Client: The target is the DUF1653 domain-containing protein from Curtobacterium sp. MCSS17_008.

Target sequence: MAPGRYRHFKGGEYEVVLVAKDVETEESVVVYQALYGERGHWVRSLEDFTSHVSRDGYEGPRFIRQH

Starting binder: MSIIERLMREGVRMAGSLSLRDLRFLAGEPPDDDDADSPAYRVPAVRQVSPNVYDLVAYNARRRVLVTLRLRDDANGEAVVIGRRYEELR

Predicted structure:
């Protein structure tokens, strides 16, 4: 997964700050920061961050890479 | 500078002083991106455990789950997870 800016499909923008792999499970987590509001930091599994959404008339990636 | 040191500079508090009440308050309202099938955890705190080892404390208010990720930071600005613990809060 490339670092940088992403937009959640519901509109919020985020900066991915850190991707860290678990040395035992090899599963990764993503630490990211909201670029709105209080600019809070969040954690989500890499699998969930990169997952596909099929809901409410939207079909596509949960987070969309911005350039 | 390590990415964990950057997180600490951006106002994430040291976990050693946070109570369960504080965590629930800081987690507050769920973010727009917190979905039932894809939970997001708000990070209110990072605690240094030892040189280059940190506990990143995160909480999801909707699920009432606290996760503590133990991270080892390296000199190249990368980090790995060396432990994790989930706790359901009641």
């Amino acid at each position: 997964m490339a670092p940088g800016r992403y937009r959640h499909f519901k509109g919020g923008e985020y900066e991915v700050v850190l991707v860290a792999k678990d040395v035992e499970t090899e599963e990764s987590v993503v630490v990211y920061q909201a670029l709105y509001g209080e600019r809070g930091h969040w954690v989500r599994s890499l699998e969930d961050f990169t997952s596909h959404v099929s809901r409410d008339g939207y079909e596509g990636p949960r987070f969309i890479r911005q350039h | 500078m390590s990415i964990i040191e950057r997180l600490m500079r951006e106002g994430v508090r040291m976990a050693g002083s946070l109570s369960l009440r504080d965590l629930r308050f800081l987690a507050g309202e769920p973010p727009d991106d917190d979905d039932a099938d894809s939970p997001a955890y708000r990070v209110p705190a990072v605690r240094q455990v030892s040189p280059n080892v940190y506990d990143l404390v995160a909480y999801n208010a909707r699920r009432r789950v606290l996760v503590t990720l133990r991270l080892r930071d390296d000199a190249n600005g990368e980090a790995v997870v060396i432990g994790r613990r989930y706790e359901e809060l009641r």

Consultant: All structures and binding outcomes here are computed predictions, not measurements.

Client: Is binding tighter or looser after mutating the binder's leucine 7 to serine, proline 31 to arginine, alanine 40 to methionine and leucine 56 to arginine?

Consultant: Far looser, the prediction says, with no reliable docking. In the starting design, our template, Pro31 rests against target Trp42 and Leu56 grazes target Val31 and Val43. Arginine may suit neither nonpolar spot.

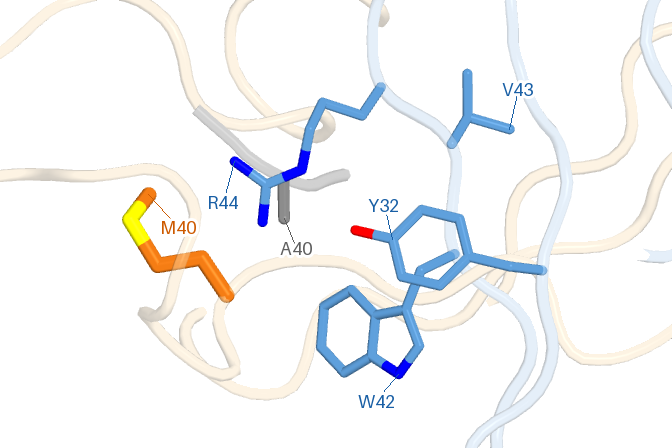
Alanine 40 to methionine, overlaid on the template's pose, with the old side chain gray, the new orange, and target Tyr32, Trp42, Val43 and Arg44 blue. The close-ups each come from a single predicted structure, whose polar contacts are dashed; the text counts only contacts that most of the models share.

Client: What would you anticipate from valine 12 to proline, alanine 40 to isoleucine, valine 67 to methionine and valine 80 to tyrosine?

Consultant: A predicted improvement, so this variant becomes the template. Ile40 sits against target Trp42 and Arg44, which alanine only brushes, and Met67 just reaches target Val43. Positions 12 and 80 keep their partners, while binder Ala79 gains a backbone hydrogen bond to target Lys21. These gains may outweigh binder Asp37's lost salt bridges, though no mutation is isolated.

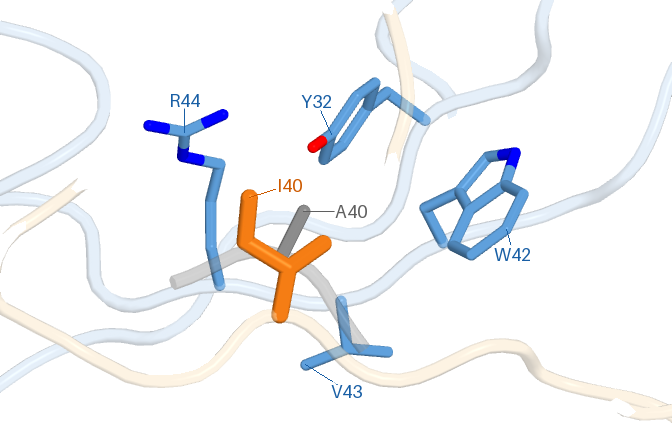
Alanine 40 to isoleucine, beside target Trp42 and Arg44.

Client: True or false: aspartate 34 to serine, alanine 36 to asparagine and arginine 42 to methionine would favor binding.

Consultant: False; predicted binding is about the same, and the template stays. Asn36 gains a hydrogen bond to target Asp48, while Met42 still touches target Trp42 but loses arginine's salt bridge to target Glu38. The changes may cancel.

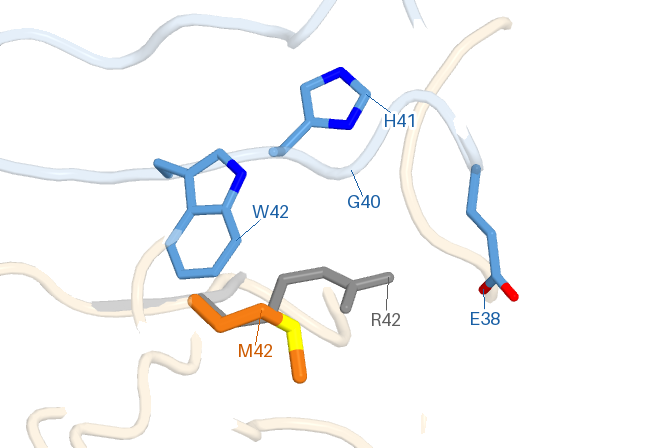
Arginine 42 to methionine, near target Glu38 and Trp42.

Client: Classify proline 30 to aspartate, isoleucine 40 to alanine and tyrosine 41 to arginine: enhancing, neutral or detrimental?

Consultant: Strongly detrimental, with no dependable complex predicted. Alanine removes the bulk that meets target Trp42 and Arg44, and two charges arrive where the template faces target Trp42 and Val43, plausibly a poor match.

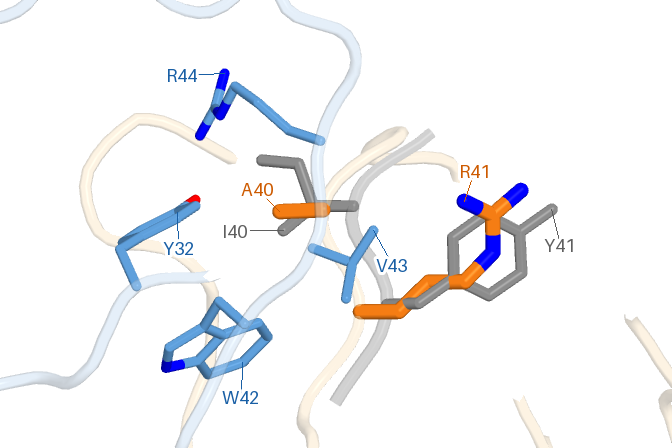
Isoleucine 40 to alanine and tyrosine 41 to arginine, with target Trp42, Val43 and Arg44.

Client: Tighter or looser after isoleucine 3 to phenylalanine, isoleucine 4 to arginine, valine 43 to leucine and leucine 56 to valine?

Consultant: Looser, as modelled. Leu43 keeps the backbone hydrogen bond to target His41 but loses contact with target Trp42, and the shorter Val56 no longer reaches target Val43. Shape seems to matter even among nonpolar side chains.

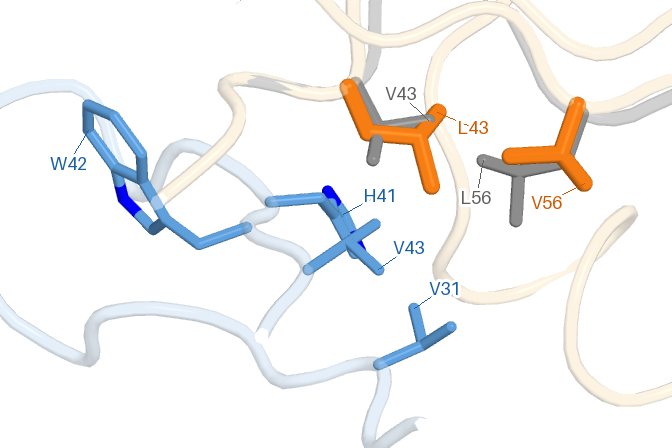
Valine 43 to leucine and leucine 56 to valine, with target His41, Trp42 and Val43.

Client: What do you expect from proline 31 to lysine, leucine 56 to phenylalanine and isoleucine 82 to tryptophan?

Consultant: A steep predicted decline, with the binder's placement uncertain. In the template, Pro31 meets target Tyr14 and Trp42, Leu56 meets target Val43, and Ile82 meets target Val23. A charge and two bulky rings may disrupt that fit.

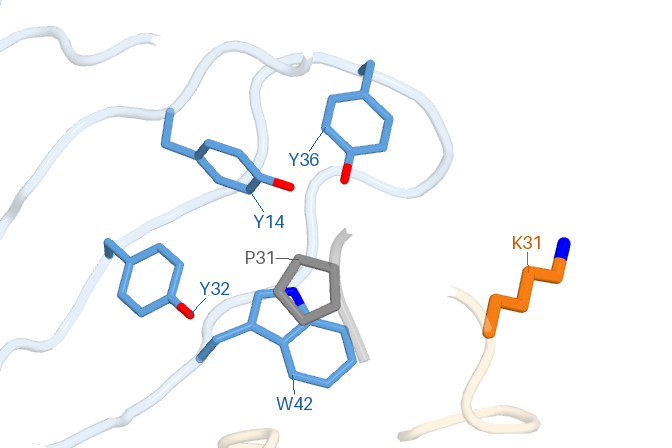
Proline 31 to lysine, overlaid on the template's pose near target Tyr14 and Trp42.

Client: True or false: serine 38 to valine, proline 44 to methionine and asparagine 60 to aspartate would favor binding.

Consultant: True in the prediction, and this becomes the template. Val38 touches target Asp48 as serine does, and positions 44 and 60 make no steady contact before or after. Elsewhere, binder Pro30 and Met67 settle against target Trp42 and Val43 respectively, while binder Ile40 and Val43 lose some packing. The contacts don't clearly explain the gain.

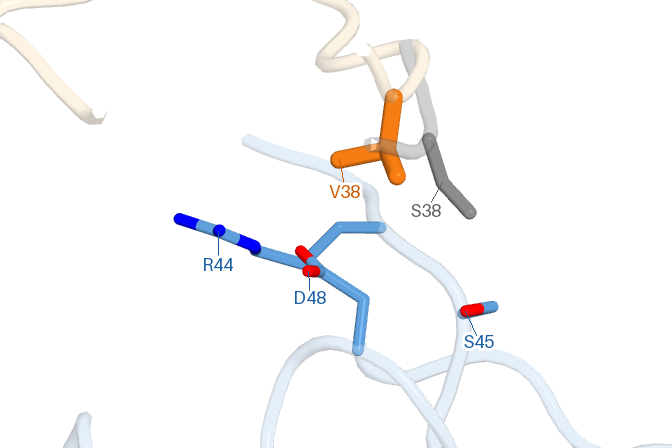
Serine 38 to valine, near target Arg44, Ser45 and Asp48.

Client: How would you classify aspartate 33 to asparagine, valine 38 to alanine, tyrosine 41 to tryptophan and arginine 84 to lysine?

Consultant: Neutral for predicted affinity, so the template stands. Asn33 keeps a backbone hydrogen bond with target Lys10, Trp41 keeps one with target Val43, and Lys84 preserves the salt bridge to target Asp22. Retaining those bonds probably limits the effect.

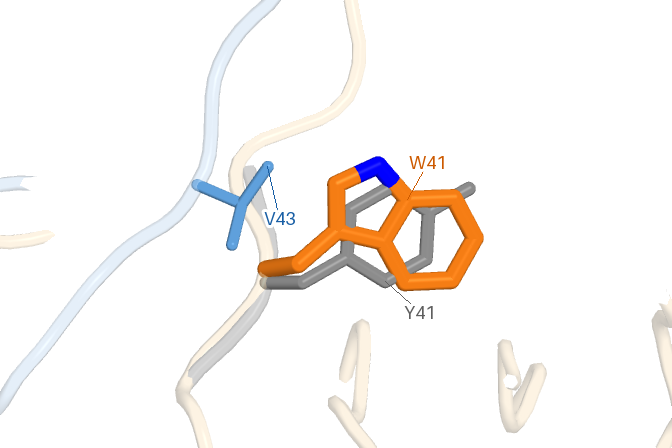
Tyrosine 41 to tryptophan, beside target Val43.

Client: Tighter or looser with isoleucine 4 to valine, proline 31 to serine, arginine 42 to aspartate and valine 43 to isoleucine?

Consultant: Predicted to be looser. Ser31 gives up proline's packing against target Tyr36 and Trp42. Asp42 loses the salt bridge to target Glu38 and may repel it. Ile43 adds contact with target Val43, apparently without compensating.

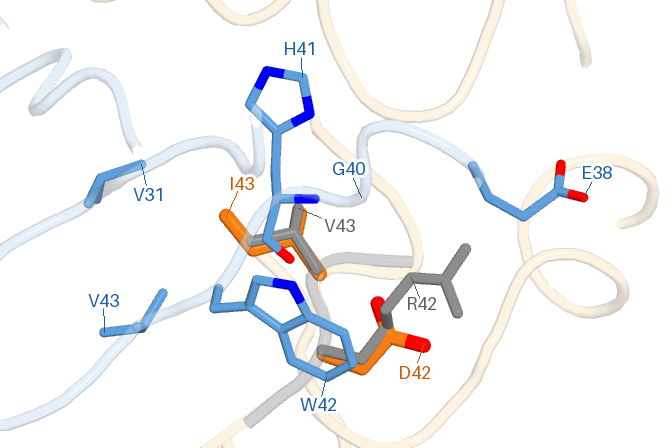
Valine 43 to isoleucine and arginine 42 to aspartate, with target Glu38, His41, Trp42 and Val43.

Client: What would follow from aspartate 33 to lysine, tyrosine 41 to lysine and alanine 79 to lysine?

Consultant: A large decline in computed binding. Lys33 loses the hydrogen bond to target Lys10, perhaps through charge repulsion. Positions 41 and 79 keep their backbone bonds, but the binder's helix loses contact with target Val17, Leu18 and His41.

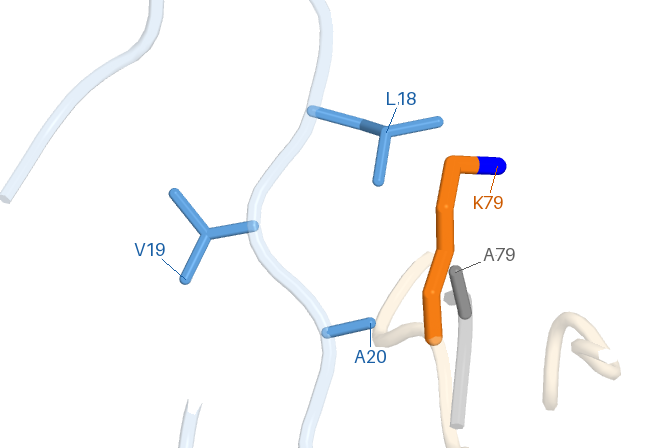
Alanine 79 to lysine, near target Leu18, Val19 and Ala20.

Client: True or false: isoleucine 4 to leucine, proline 12 to alanine and valine 38 to arginine would improve on the template.

Consultant: False; expected binding is essentially unchanged, and none carries forward. Arg38 adds a salt bridge to target Glu47, possibly offset because Ala12 loses target His41 and binder Ala79 loses target Ala20 and Lys21.

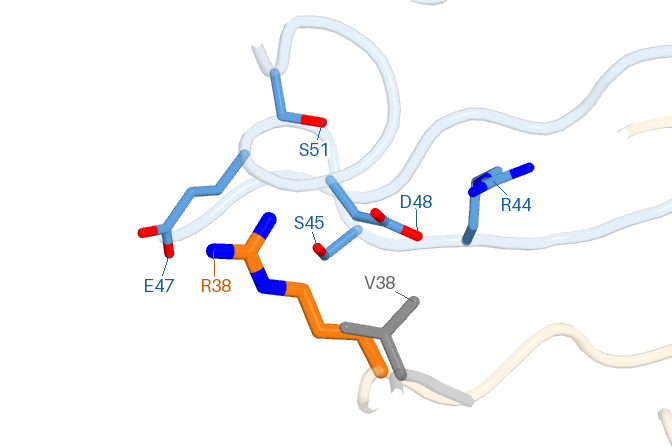
Valine 38 to arginine, near target Glu47 and Asp48.

Client: Enhancing, neutral or detrimental: aspartate 32 to leucine, aspartate 35 to glutamate and arginine 42 to tyrosine?

Consultant: Severely detrimental in the prediction, which finds no trustworthy arrangement. Leucine cannot replace Asp32's hydrogen bond to target Tyr14, nor tyrosine Arg42's salt bridge to target Glu38. Glutamate keeps Asp35's charge but may fit less well against target Arg55 and Arg62.

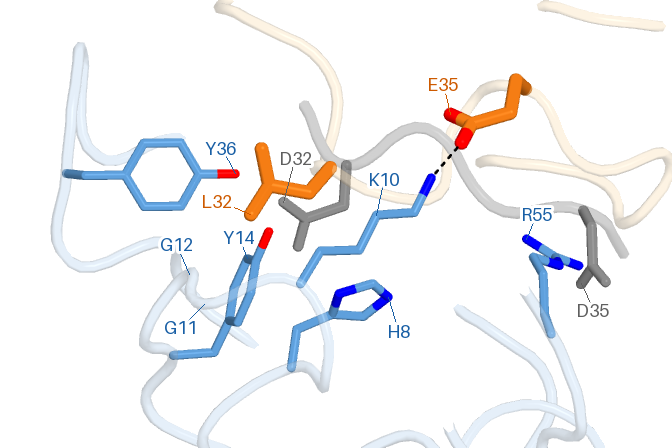
Aspartate 32 to leucine and aspartate 35 to glutamate, with target His8, Tyr14 and Arg55.

Client: Tighter or looser after isoleucine 3 to threonine, aspartate 32 to alanine, alanine 36 to valine and tyrosine 80 to leucine?

Consultant: Neither, really, by prediction, so the template remains. Thr3 still meets target Val17 and Leu18, and Leu80 still meets target Val23. Ala32 loses aspartate's contacts with target His8 and Tyr14, suggesting these are dispensable.

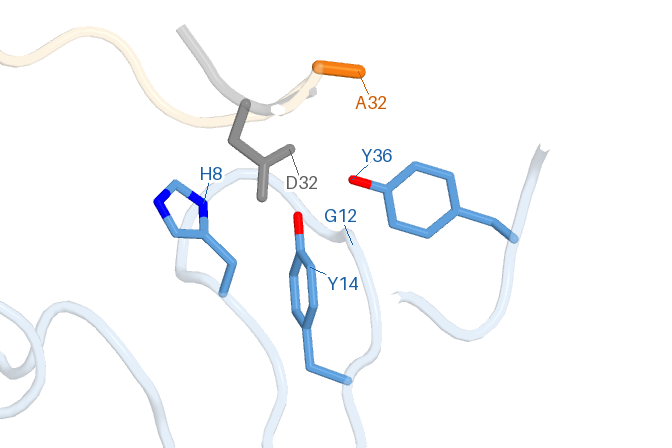
Aspartate 32 to alanine, near target His8, Tyr14 and Tyr36.

Client: What do you anticipate from tyrosine 80 to arginine, valine 81 to alanine and glycine 83 to aspartate?

Consultant: A sharp predicted decline, without a credible bound position. The template's Val81 pairs its backbone with target Lys21 and Val23 and leans on target Asp22. Alanine favors strands less than valine does, and the new Asp83 might repel that aspartate.

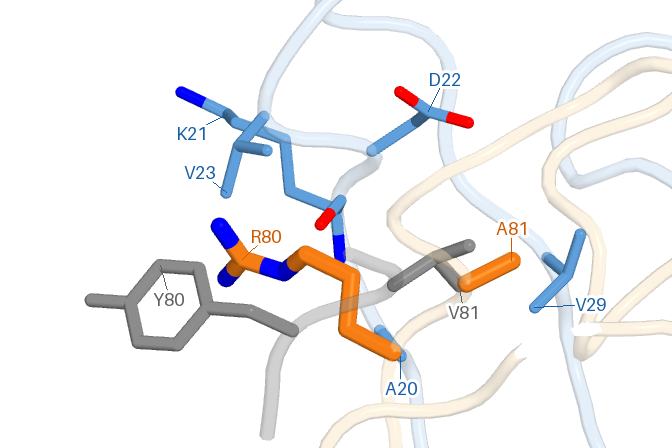
Valine 81 to alanine and tyrosine 80 to arginine, overlaid on the template's pose beside target Lys21, Asp22 and Val23.

Client: True or false: proline 31 to valine, leucine 69 to valine and valine 81 to threonine would favor binding.

Consultant: False; they are predicted to disfavor it. Thr81 keeps the backbone pairing and hydrogen bonds to target Asp22, but Val31 loses target Tyr36, and Val69 loses a light touch on target Val29 and Val43. Binder Glu29 also approaches target Glu38, a possible repulsion.

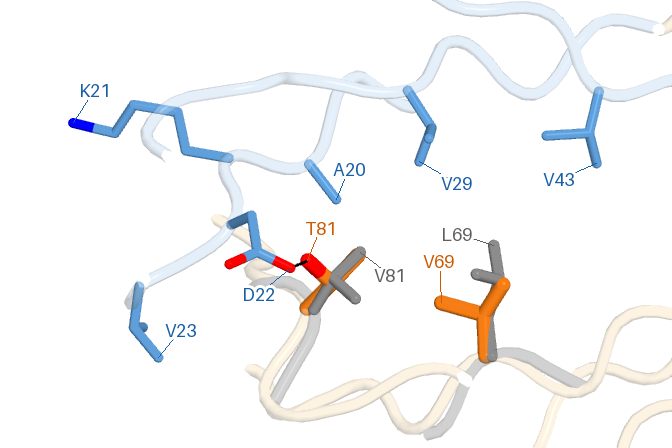
Valine 81 to threonine and leucine 69 to valine, with target Asp22, Val29 and Val43.

Client: How do you classify proline 31 to valine, aspartate 32 to glutamine, proline 39 to isoleucine and valine 81 to tryptophan?

Consultant: Highly detrimental as modelled, with docking too uncertain to read contacts. Removing two prolines may loosen the loop lying against target Tyr36 and Trp42, and tryptophan may crowd valine's place beside target Asp22.

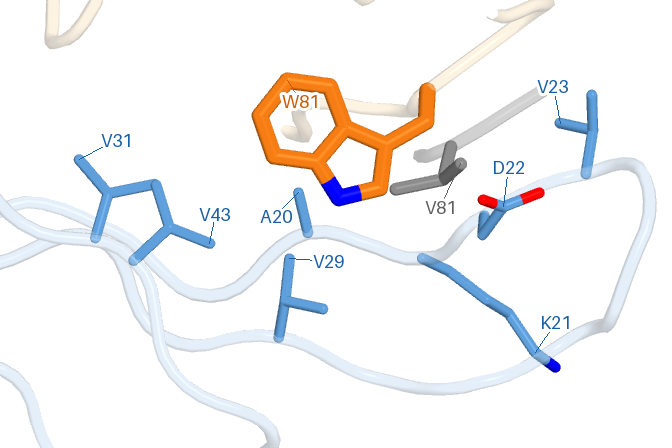
Valine 81 to tryptophan, with target Lys21, Asp22, Val23 and Val29.

Client: Tighter or looser with aspartate 35 to glutamine, valine 81 to tryptophan and arginine 84 to asparagine?

Consultant: Much looser in the prediction. The binder shifts, and all three positions lose steady contact. Gone are Asp35's salt bridges to target Arg55 and Arg62, Arg84's to target Asp22, and Val81's backbone pairing. Lost charges and added bulk could both contribute.

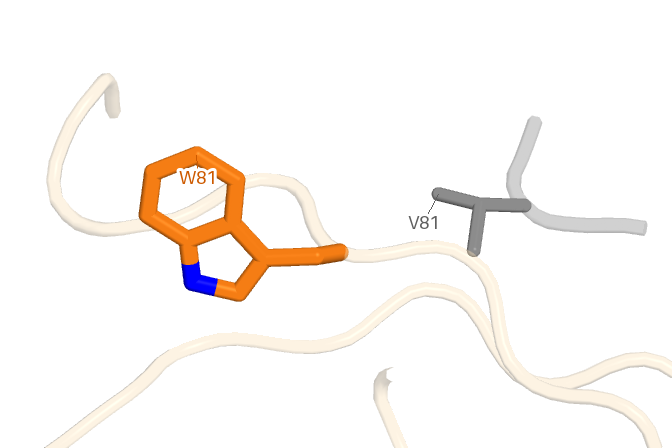
Valine 81 to tryptophan, with the template overlaid on the variant's pose and no target residue near enough to draw.

Client: What would you expect from proline 12 to phenylalanine, tyrosine 41 to arginine and valine 81 to leucine?

Consultant: A large predicted decline. Yet Phe12 still touches target His41, Arg41 and Leu81 keep their backbone bonds, and Leu81 adds contact with target Val29. The contacts don't explain this result.

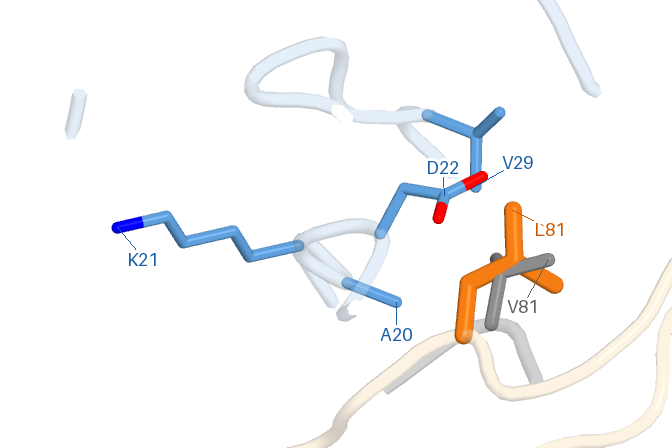
Valine 81 to leucine, near target Lys21, Asp22 and Val29.

Client: Which design is best overall?

Consultant: The current template, predicted to bind better than the start. It combines valine 12 to proline, alanine 40 to isoleucine, valine 67 to methionine and valine 80 to tyrosine with serine 38 to valine, proline 44 to methionine and asparagine 60 to aspartate.

Its sequence: MSIIERLMREGPRMAGSLSLRDLRFLAGEPPDDDDADVPIYRVMAVRQVSPNVYDLVAYDARRRVLMTLRLRDDANGEAYVIGRRYEELR

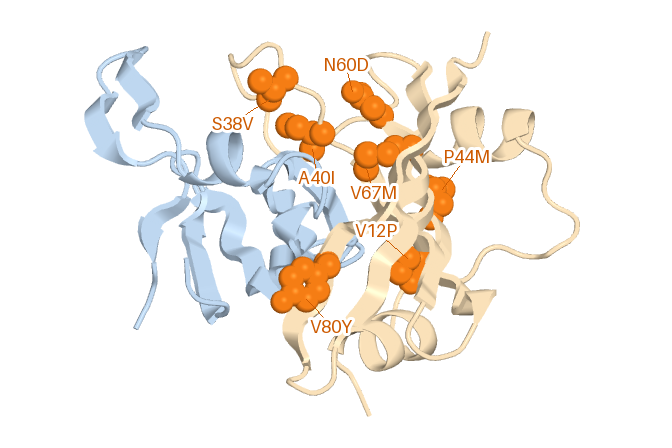
The final complex, with the target pale blue, the binder pale orange and side chains that differ from the start as orange spheres.

Client: What does this target want from a binder?

Consultant: The predictions favor two stretches of backbone pairing: binder positions 41 and 43 with target Val43 and His41, and binder positions 79 and 81 with target Lys21 and Val23. On the binder, they favor valines at 43 and 81, an aromatic at 41, and nonpolar support from Pro31, Ile40, Leu56 and Met67. They also favor aspartate at 35, facing target Arg55 and Arg62, and a positive charge at 84, facing target Asp22. Binder position 38 is more permissive.

They argue against positive charge at binder positions 31 and 41, and every variant replacing binder Pro31, Asp35, Val43, Leu56 or Val81 fares worse. Because the mutations come in groups, each of these preferences remains an inference.